# Mutating a minibinder against the FAD assembly factor SdhE

SdhE is a small protein that helps attach the FAD cofactor to succinate dehydrogenase. The version targeted here comes from an alphaproteobacterium.

Target sequence: MNTAHSEDVESRRKRLRFRSHYRGMKEMDLLMGSFAVSHIDEFGHEQLDFYEALLDADDLDVWSWITGKPAPNDFDTPVLQMIRDFKFYEHNN

The starting design was a helical minibinder of 93 residues: SKKIVKEQEKKVKAKVAEFKKKYAAAKKAGASDFELYKIASDSLKAIFKIVDEVYIKNGGKYAKELFKIMAQAINEIKEIAKNVFSGKALLNQ

Backbone model:
Amino acid sequence: MNTAHSEDVESRRKRLRFRSHYRGMKEMDLLMGSFAVSHIDEFGHEQLDFYEALLDADDLDVWSWITGKPAPNDFDTPVLQMIRDFKFYEHNN
Amino acid sequence: SKKIVKEQEKKVKAKVAEFKKKYAAAKKAGASDFELYKIASDSLKAIFKIVDEVYIKNGGKYAKELFKIMAQAINEIKEIAKNVFSGKALLNQ
């Protein structure tokens, strides 16, 4: 357990799953909500750190990084790429 | 548990009231859609922080009550600011 994480992982997954449905933009509500339903149960604290940072970021910025613009280093993580890949699957059925 | 939930409801309602005052004043002063979006987005984040801190401090207890308070407040803010949460309008900024 690293020093930054005293929160139980299951409680953290539950909190962030809920957060994923309450973004701001309708498109982000749907995308992040669906992504969390599909993926958050496989995340440990390190992946949840990356994911929570995205949930704390501005919706417009995150949407731009998902839809084609490069992300800053702090947000250019495997979790962002999982979200990009998830959106691609939805688009291509 | 009633005292904890009641205290959080009070704090969350105060943030919604603060949002309403700030949003109305900015709109009257001719604030841009992006400026109004930032006011609404910042208010959503403030509410997340209030609820998350108590949720985490209490080890994930009271989830139904806390998330209901959060959801109600967020939905009220999103309804008031619905015109600036449009993806097309914001993506042209």

The site on the target spans a helix bearing Lys14, Arg15, Phe18 and Arg19, a loop from Tyr22 to Met25, and a largely acidic stretch from Glu52 to Asp59, with Leu60 and Trp63 just beyond. The binder faced it with helices 2, 3 and 4 and a connecting loop.

Every structure and binding outcome described here was computed, not measured. Each mutant was made from, and compared with, the best design up to that point, called the parent sequence. Mutations always refer to the binder.

## Phe48Glu/Phe67Ala

Relative to the parent sequence, this mutant was predicted to reduce binding. In helix 2, Phe48 had rested against target Arg19 and Tyr22, whereas glutamate formed salt bridges with target Arg19 and Arg23. In helix 3, Phe67 had covered target Lys14, Arg15 and Phe18, but alanine reached only Phe18. The lost packing may have outweighed the new charge pairing.

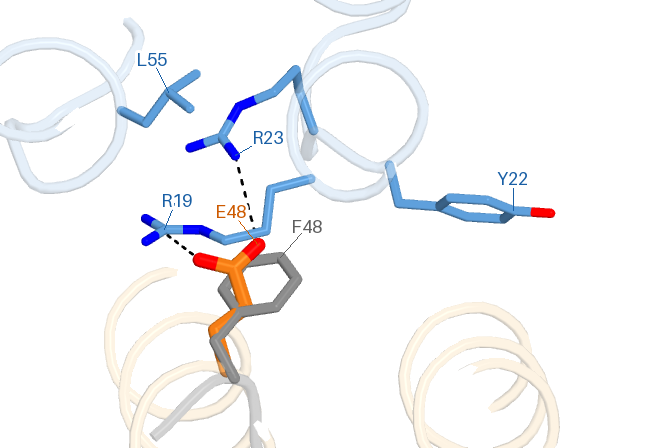
Phe48Glu near target Arg19, Tyr22, Arg23 and Leu55, with the old side chain in gray, the new one in orange and target residues in blue. Each close-up shows one of several predicted models, with close polar atoms joined by dashes; some don't hold up in repeat predictions, and the text doesn't count them.

## Tyr37Asp/Phe48Gln/Phe67Leu/Met70Thr

The predicted grip on the target loosened drastically, and the mutant could not be placed with confidence. Tyr37, in helix 2, had hydrogen-bonded to target Asp58, where an aspartate might instead be repelled. Phe67 and Met70 had both touched target Phe18. With Phe48 also replaced, several large side chains shrank at once, so no single cause stood out.

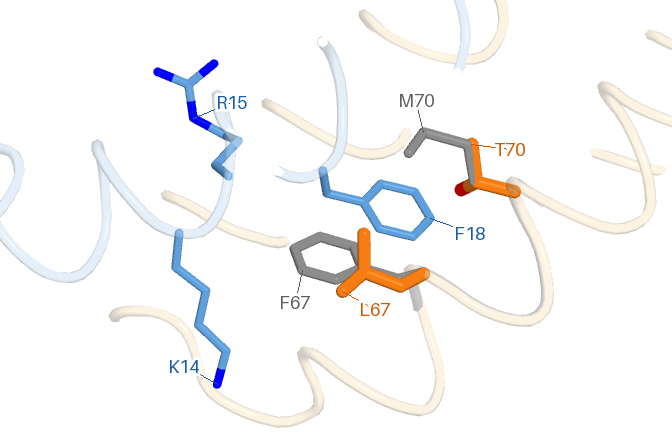
Phe67Leu/Met70Thr laid onto the parent's pose, beside target Lys14, Arg15 and Phe18.

## Phe48Asp/Gly87Val

This pair stabilized the modelled complex and became the parent sequence. Asp48 gave up contact with target Tyr22 but formed a salt bridge with target Arg19. In helix 4, Gly87 had only grazed target Glu27. Valine nestled against target Met25, Glu27 and Trp63, and its backbone hydrogen-bonded to Glu27. Both the charge pairing and the added nonpolar contact could have helped.

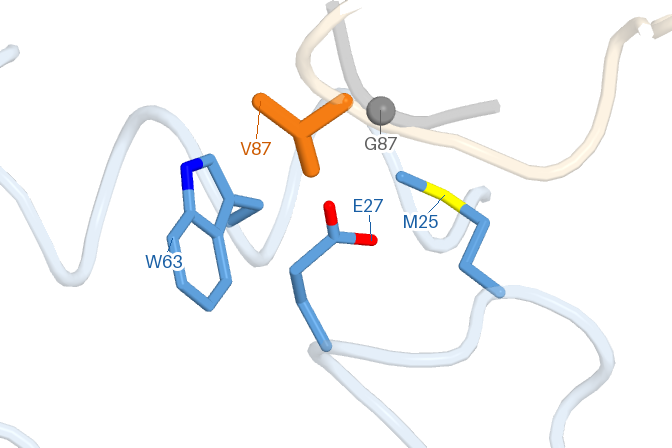
Gly87Val with target Met25, Glu27 and Trp63.

## Ser41Ala/Met70Val

The predicted effect of these mutations on binding was neutral, and the parent sequence stayed. Ser41, in helix 2, had only brushed target Asp58, and alanine made no lasting contact. Val70 still touched target Phe18, suggesting that a shorter hydrophobic side chain was enough there.

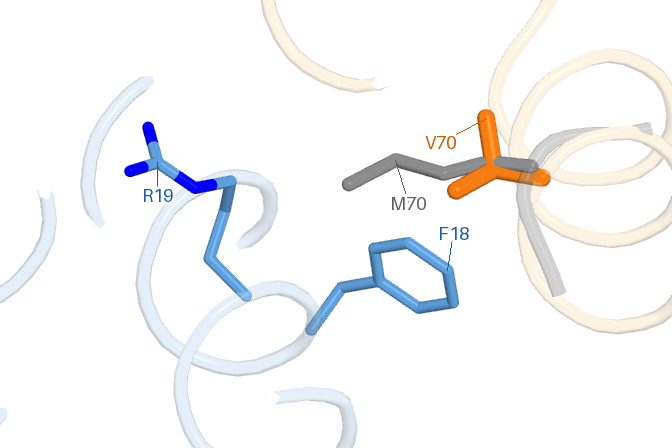
Met70Val beside target Phe18 and Arg19.

## Ala63Ser/Val87Ile

These mutations did essentially nothing to predicted binding and were not kept. In helix 3, Ser63 turned a faint contact with target Lys14 into a hydrogen bond, though exposed bonds often gain little because water competes for them. Ile87 reproduced valine's contacts with target Met25, Glu27 and Trp63.

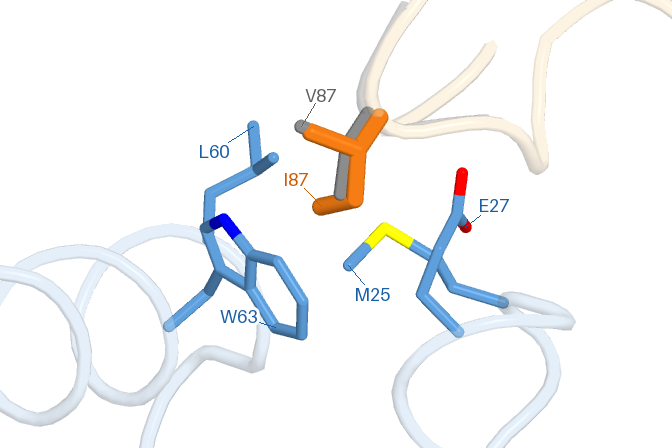
Val87Ile among target Met25, Glu27, Leu60 and Trp63.

## Tyr37Phe/Asp52Ser/Tyr55Arg/Phe67Tyr

This mutant's computed hold was far weaker, with no reliable binding pose. Phe37 lacked the hydroxyl for hydrogen bonding to target Asp58 and the Leu60 backbone. In helix 2, Ser52 removed the charge that had paired with target Arg15 and Arg19, while Arg55 put a positive charge where tyrosine had lain against Arg15. Tyr67 added a hydroxyl to the ring that had met target Phe18. Any of these could have contributed.

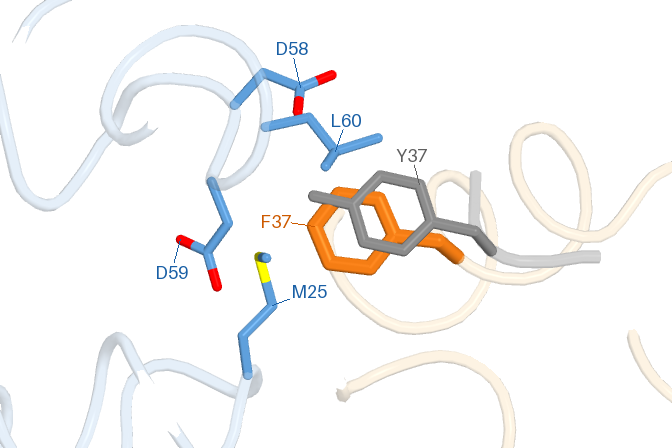
Tyr37Phe with target Met25, Asp58, Asp59 and Leu60.

## Asp52Asn/Tyr55Leu/Phe67Ile/Leu91Ala

The outcome here was a strongly destabilized predicted complex. Asn52 hydrogen-bonded to target Arg15 but could not form salt bridges. The binder's Leu55 lost tyrosine's contact with target Ser11, Ile67 touched only target Phe18, and Ala91 in helix 4 no longer reached target Leu60. These losses probably added up.

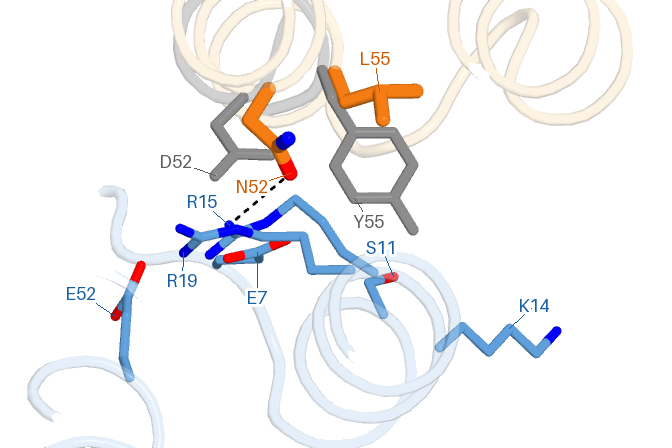
Asp52Asn/Tyr55Leu facing target Glu7, Ser11, Lys14, Arg15, Arg19 and Glu52.

## Tyr37Val/Phe67Asn

The effect on modelled binding was detrimental. Tyr37 had spanned target Met25, Asp58 and Leu60, but valine touched only Leu60 and lost the hydrogen bonds. Asn67 kept target Phe18 while letting go of Lys14 and Arg15. A new salt bridge from binder Asp48 to target Arg23 apparently did not make up for the missing rings.

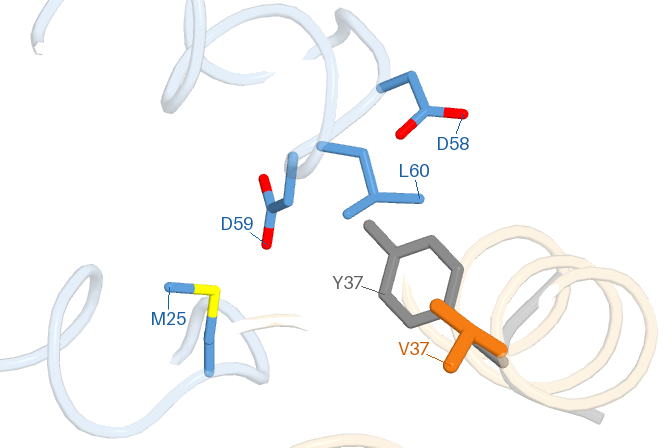
Tyr37Val near target Met25, Asp58, Asp59 and Leu60.

## Tyr55Arg/Phe85Leu

These two mutations were predicted to lower binding. Arg55 formed a salt bridge with target Glu7 and hydrogen-bonded to Ser11, but sat close to the positive Arg15, which may have cost more than it gained. In the loop before helix 4, Leu85 kept target Gly24, lost Met25 and made a backbone hydrogen bond with Lys26.

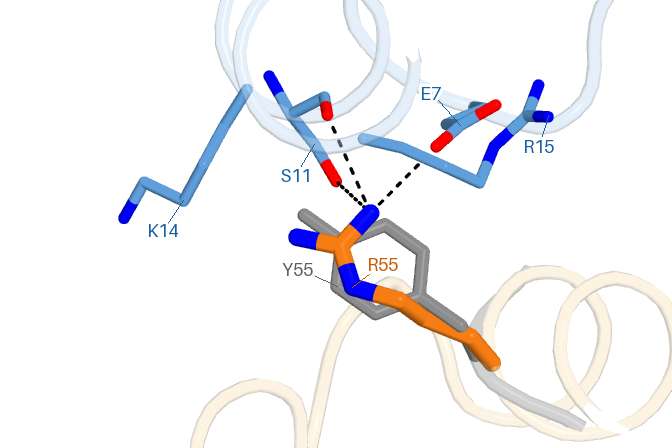
Tyr55Arg beside target Glu7, Ser11, Lys14 and Arg15.

## Ile56Glu/Ile74Gly

The modelled grip slackened with this pair. In helix 2, Glu56 gained a salt bridge with target Arg15 but also came near the like charges of target Glu7 and Glu52. Gly74 lost isoleucine's contact with target Tyr22, and glycine may also have made helix 3 less stable.

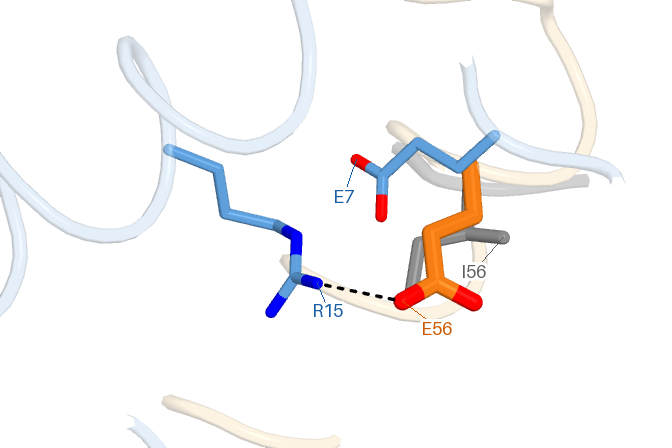
Ile56Glu with target Glu7 and Arg15.

## Tyr37Phe/Gly59Gln/Phe67Glu/Phe85Tyr

This combination destabilized the computed complex. Gln59, in the loop after helix 2, added hydrogen bonds to target Ser6, Asp8 and Ser11, and Tyr85 extended its contact to target Lys26. However, Phe37 lost tyrosine's hold on target Asp58 and its bond to the Leu60 backbone, while Glu67 touched only target Phe18. Those losses seem to have counted for more.

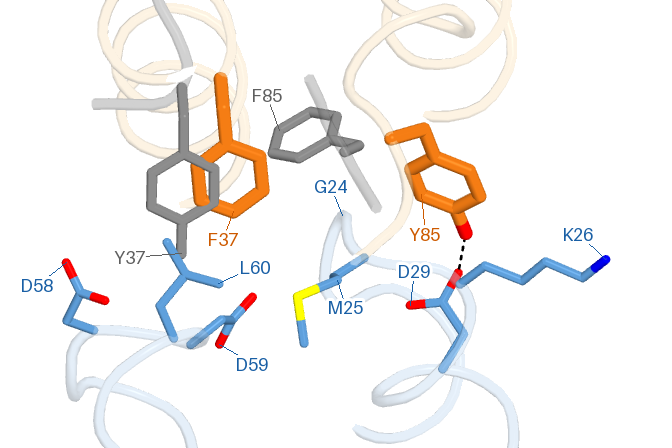
Tyr37Phe/Phe85Tyr with target Gly24, Met25, Lys26, Asp29, Asp58, Asp59 and Leu60.

## Tyr55Arg/Leu91Phe

The predicted effect was severely detrimental, leaving no trustworthy pose. Arginine again replaced the ring beside target Arg15, and phenylalanine added bulk where Leu91 had met target Leu60. Repulsion and crowding are plausible causes, though neither could be confirmed without a pose.

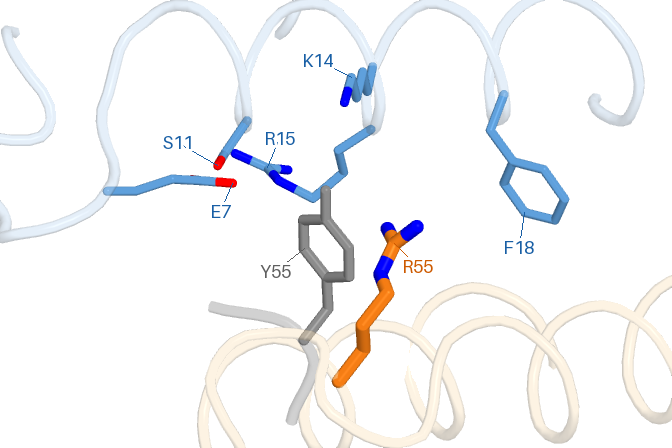
Tyr55Arg near target Glu7, Ser11, Lys14, Arg15 and Phe18.

## Tyr55Phe/Ile56Lys/Met70Val/Phe85Leu

This mutant was predicted to improve binding and became the parent sequence. Phe55 lost tyrosine's hydrogen bond to the target Ser11 backbone but lay against Ser11, Lys14 and Arg15. Lys56 gave up isoleucine's packing and sat near the positive target Arg15, so its contacts did not explain the gain. Val70 still met target Phe18, Leu85 again bonded to the target Lys26 backbone, and binder Asp48 gained a salt bridge with target Arg23.

Phe85Leu had now appeared in both a weaker and a stronger predicted complex, which made Arg55 the likelier problem in their earlier pairing.

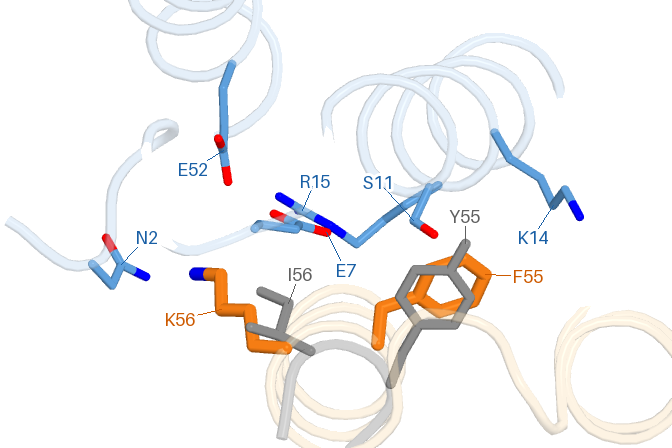
Tyr55Phe/Ile56Lys with target Asn2, Glu7, Ser11, Lys14, Arg15 and Glu52.

## Leu44Ile/Lys64Asp

The predicted grip tightened, and this mutant became the parent sequence. In helix 2, Leu44 had only skimmed target Arg23 and Gly24, whereas isoleucine settled against Arg23. Position 64, in helix 3, made no steady target contact before or after. Closer packing or a more negative binder could have helped, but the two were not tested apart.

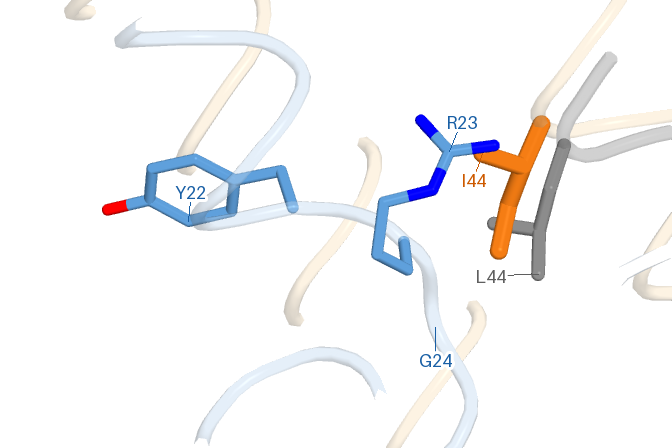
Leu44Ile beside target Tyr22, Arg23 and Gly24.

## Lys38Tyr/Ile44Glu/Ala71Leu/Leu85Met

The outcome was a less stable modelled complex. In helix 2, Tyr38 lost lysine's salt bridge with target Asp58, and Glu44 only grazed target Arg23 despite its opposite charge. In helix 3, Leu71 touched target Tyr22 but no longer Phe18, perhaps because it was too large for alanine's place. Met85 lost the contact Leu85 had by then made with target Met25.

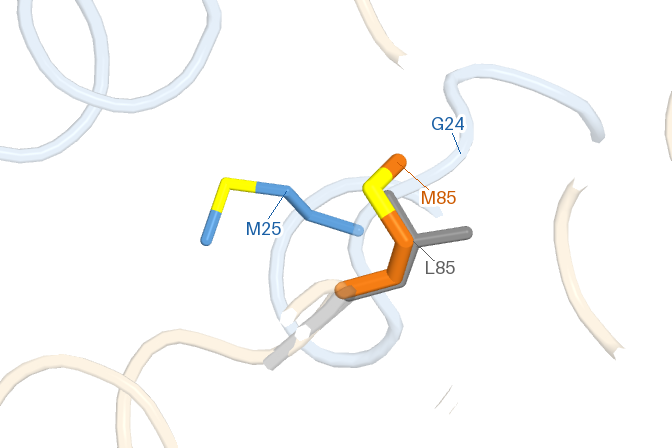
Leu85Met with target Gly24 and Met25.

## Ala71Asp/Leu85Lys

The effect on computed binding was sharply detrimental. Asp71 hydrogen-bonded to target Tyr22 but lost Phe18, and a charge beside these rings was probably costly to strip of water. Lys85 lost leucine's contacts with target Gly24 and Met25 and its backbone bond to Lys26. Binder Tyr37 also shifted from target Asp58 to Asp59, suggesting a wider disturbance.

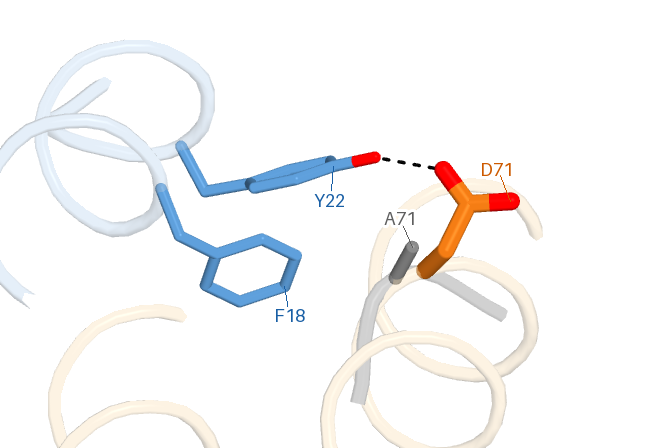
Ala71Asp beside target Phe18 and Tyr22.

## Asp48Gln/Asp52Lys

This pair made essentially no difference to predicted binding and was not kept. Both positions lost their salt bridges to the target's arginines. In exchange, Gln48 touched target Phe18 and Arg19 and hydrogen-bonded to the Tyr22 backbone. Lys52, although close to target Arg15, paired with target Glu52, a like-charged neighbor of the old aspartate. This mixed-charge surface seemed to accept either arrangement.

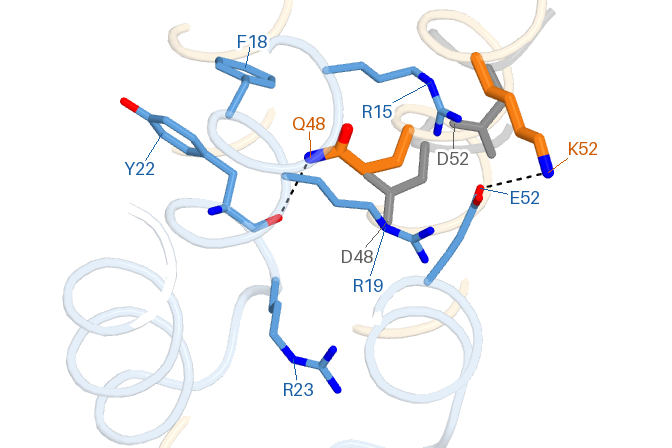
Asp48Gln/Asp52Lys facing target Arg15, Phe18, Arg19, Tyr22, Arg23 and Glu52.

## Val87Ile/Leu90Ile

The modelled grip neither tightened nor loosened, so the parent sequence stayed. Ile87 again matched valine's contacts, and Ile90 touched target Leu60 as leucine had. These helix 4 positions appeared to tolerate similar branched side chains.

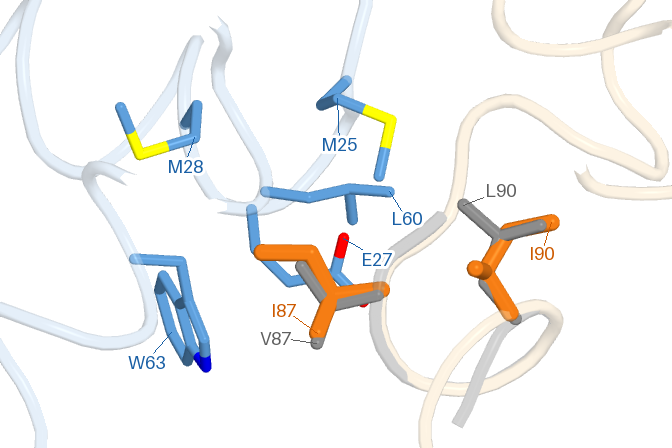
Val87Ile/Leu90Ile with target Met25, Glu27, Met28, Leu60 and Trp63.

## Lys45Tyr/Phe55Trp

These mutations destabilized the predicted complex. In helix 2, Lys45 had hydrogen-bonded to the backbone of target Leu55, Asp56 and Ala57, whereas tyrosine merely leaned on Asp56. Trp55 gained hydrogen bonds to target Glu7 and Ser11, but binder Gly60 lost its bond to Ser11 and binder Val51 its contact with target Arg15. The missing lysine bonds or the larger ring could explain the decline.

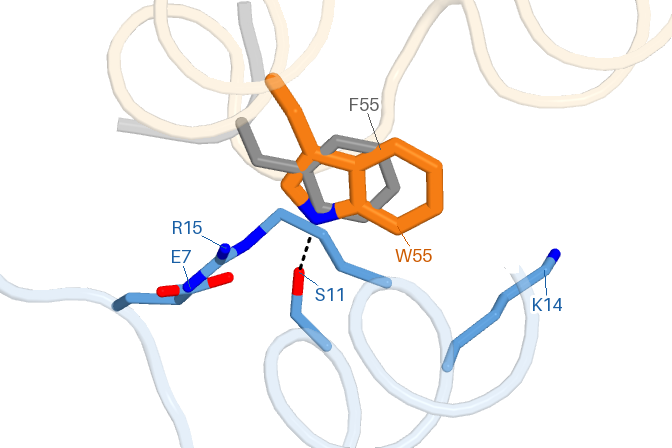
Phe55Trp beside target Glu7, Ser11, Lys14 and Arg15.

## The best design

The best design carried Leu44Ile/Phe48Asp/Tyr55Phe/Ile56Lys/Lys64Asp/Met70Val/Phe85Leu/Gly87Val. It was predicted to bind far better than the starting design, with a confidently modelled interface.

Final sequence: SKKIVKEQEKKVKAKVAEFKKKYAAAKKAGASDFELYKIASDSIKAIDKIVDEVFKKNGGKYADELFKIVAQAINEIKEIAKNVLSVKALLNQ

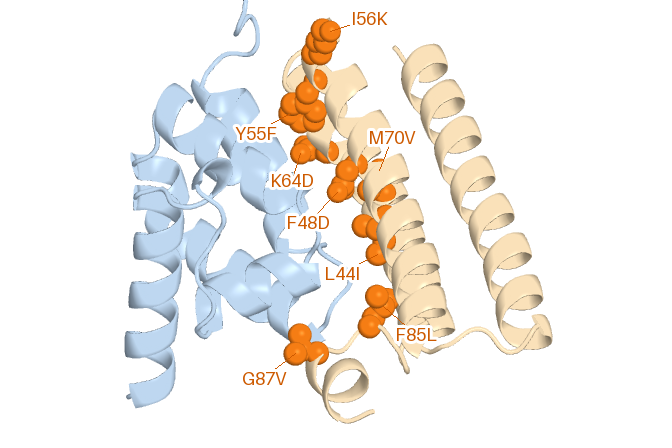
The whole final complex, with the target in pale blue, the binder in pale orange and side chains that differ from the start as orange spheres.

## What SdhE wants from a binder

The predictions favored nonpolar cover for target Phe18 and Tyr22: phenylalanine at binder position 67, valine or methionine at 70, a small alanine at 71 and isoleucine at 74. Every mutant that replaced Phe67 fared worse, although none changed it alone. Near target Met25, Leu60 and Trp63, the favored residues were leucine at 85, valine or isoleucine at 87, and leucine or isoleucine at 90.

Toward the target's acidic stretch, the models favored Tyr37 for both packing and hydrogen bonding, Lys38 for its salt bridge and Lys45 for its bonds to the backbone. Along the target's arginines, they favored Ile44, Phe55 and aspartates at 48 and 52, though glutamine and lysine together served about as well as the aspartates.

The predictions argued against arginine at 55, charge at 71 or 85, and stripping away the side chains at 37, 67 or 74. Since mutations always came in groups, these preferences remain inferences, but new salt bridges and hydrogen bonds often failed to repay the loss of established packing.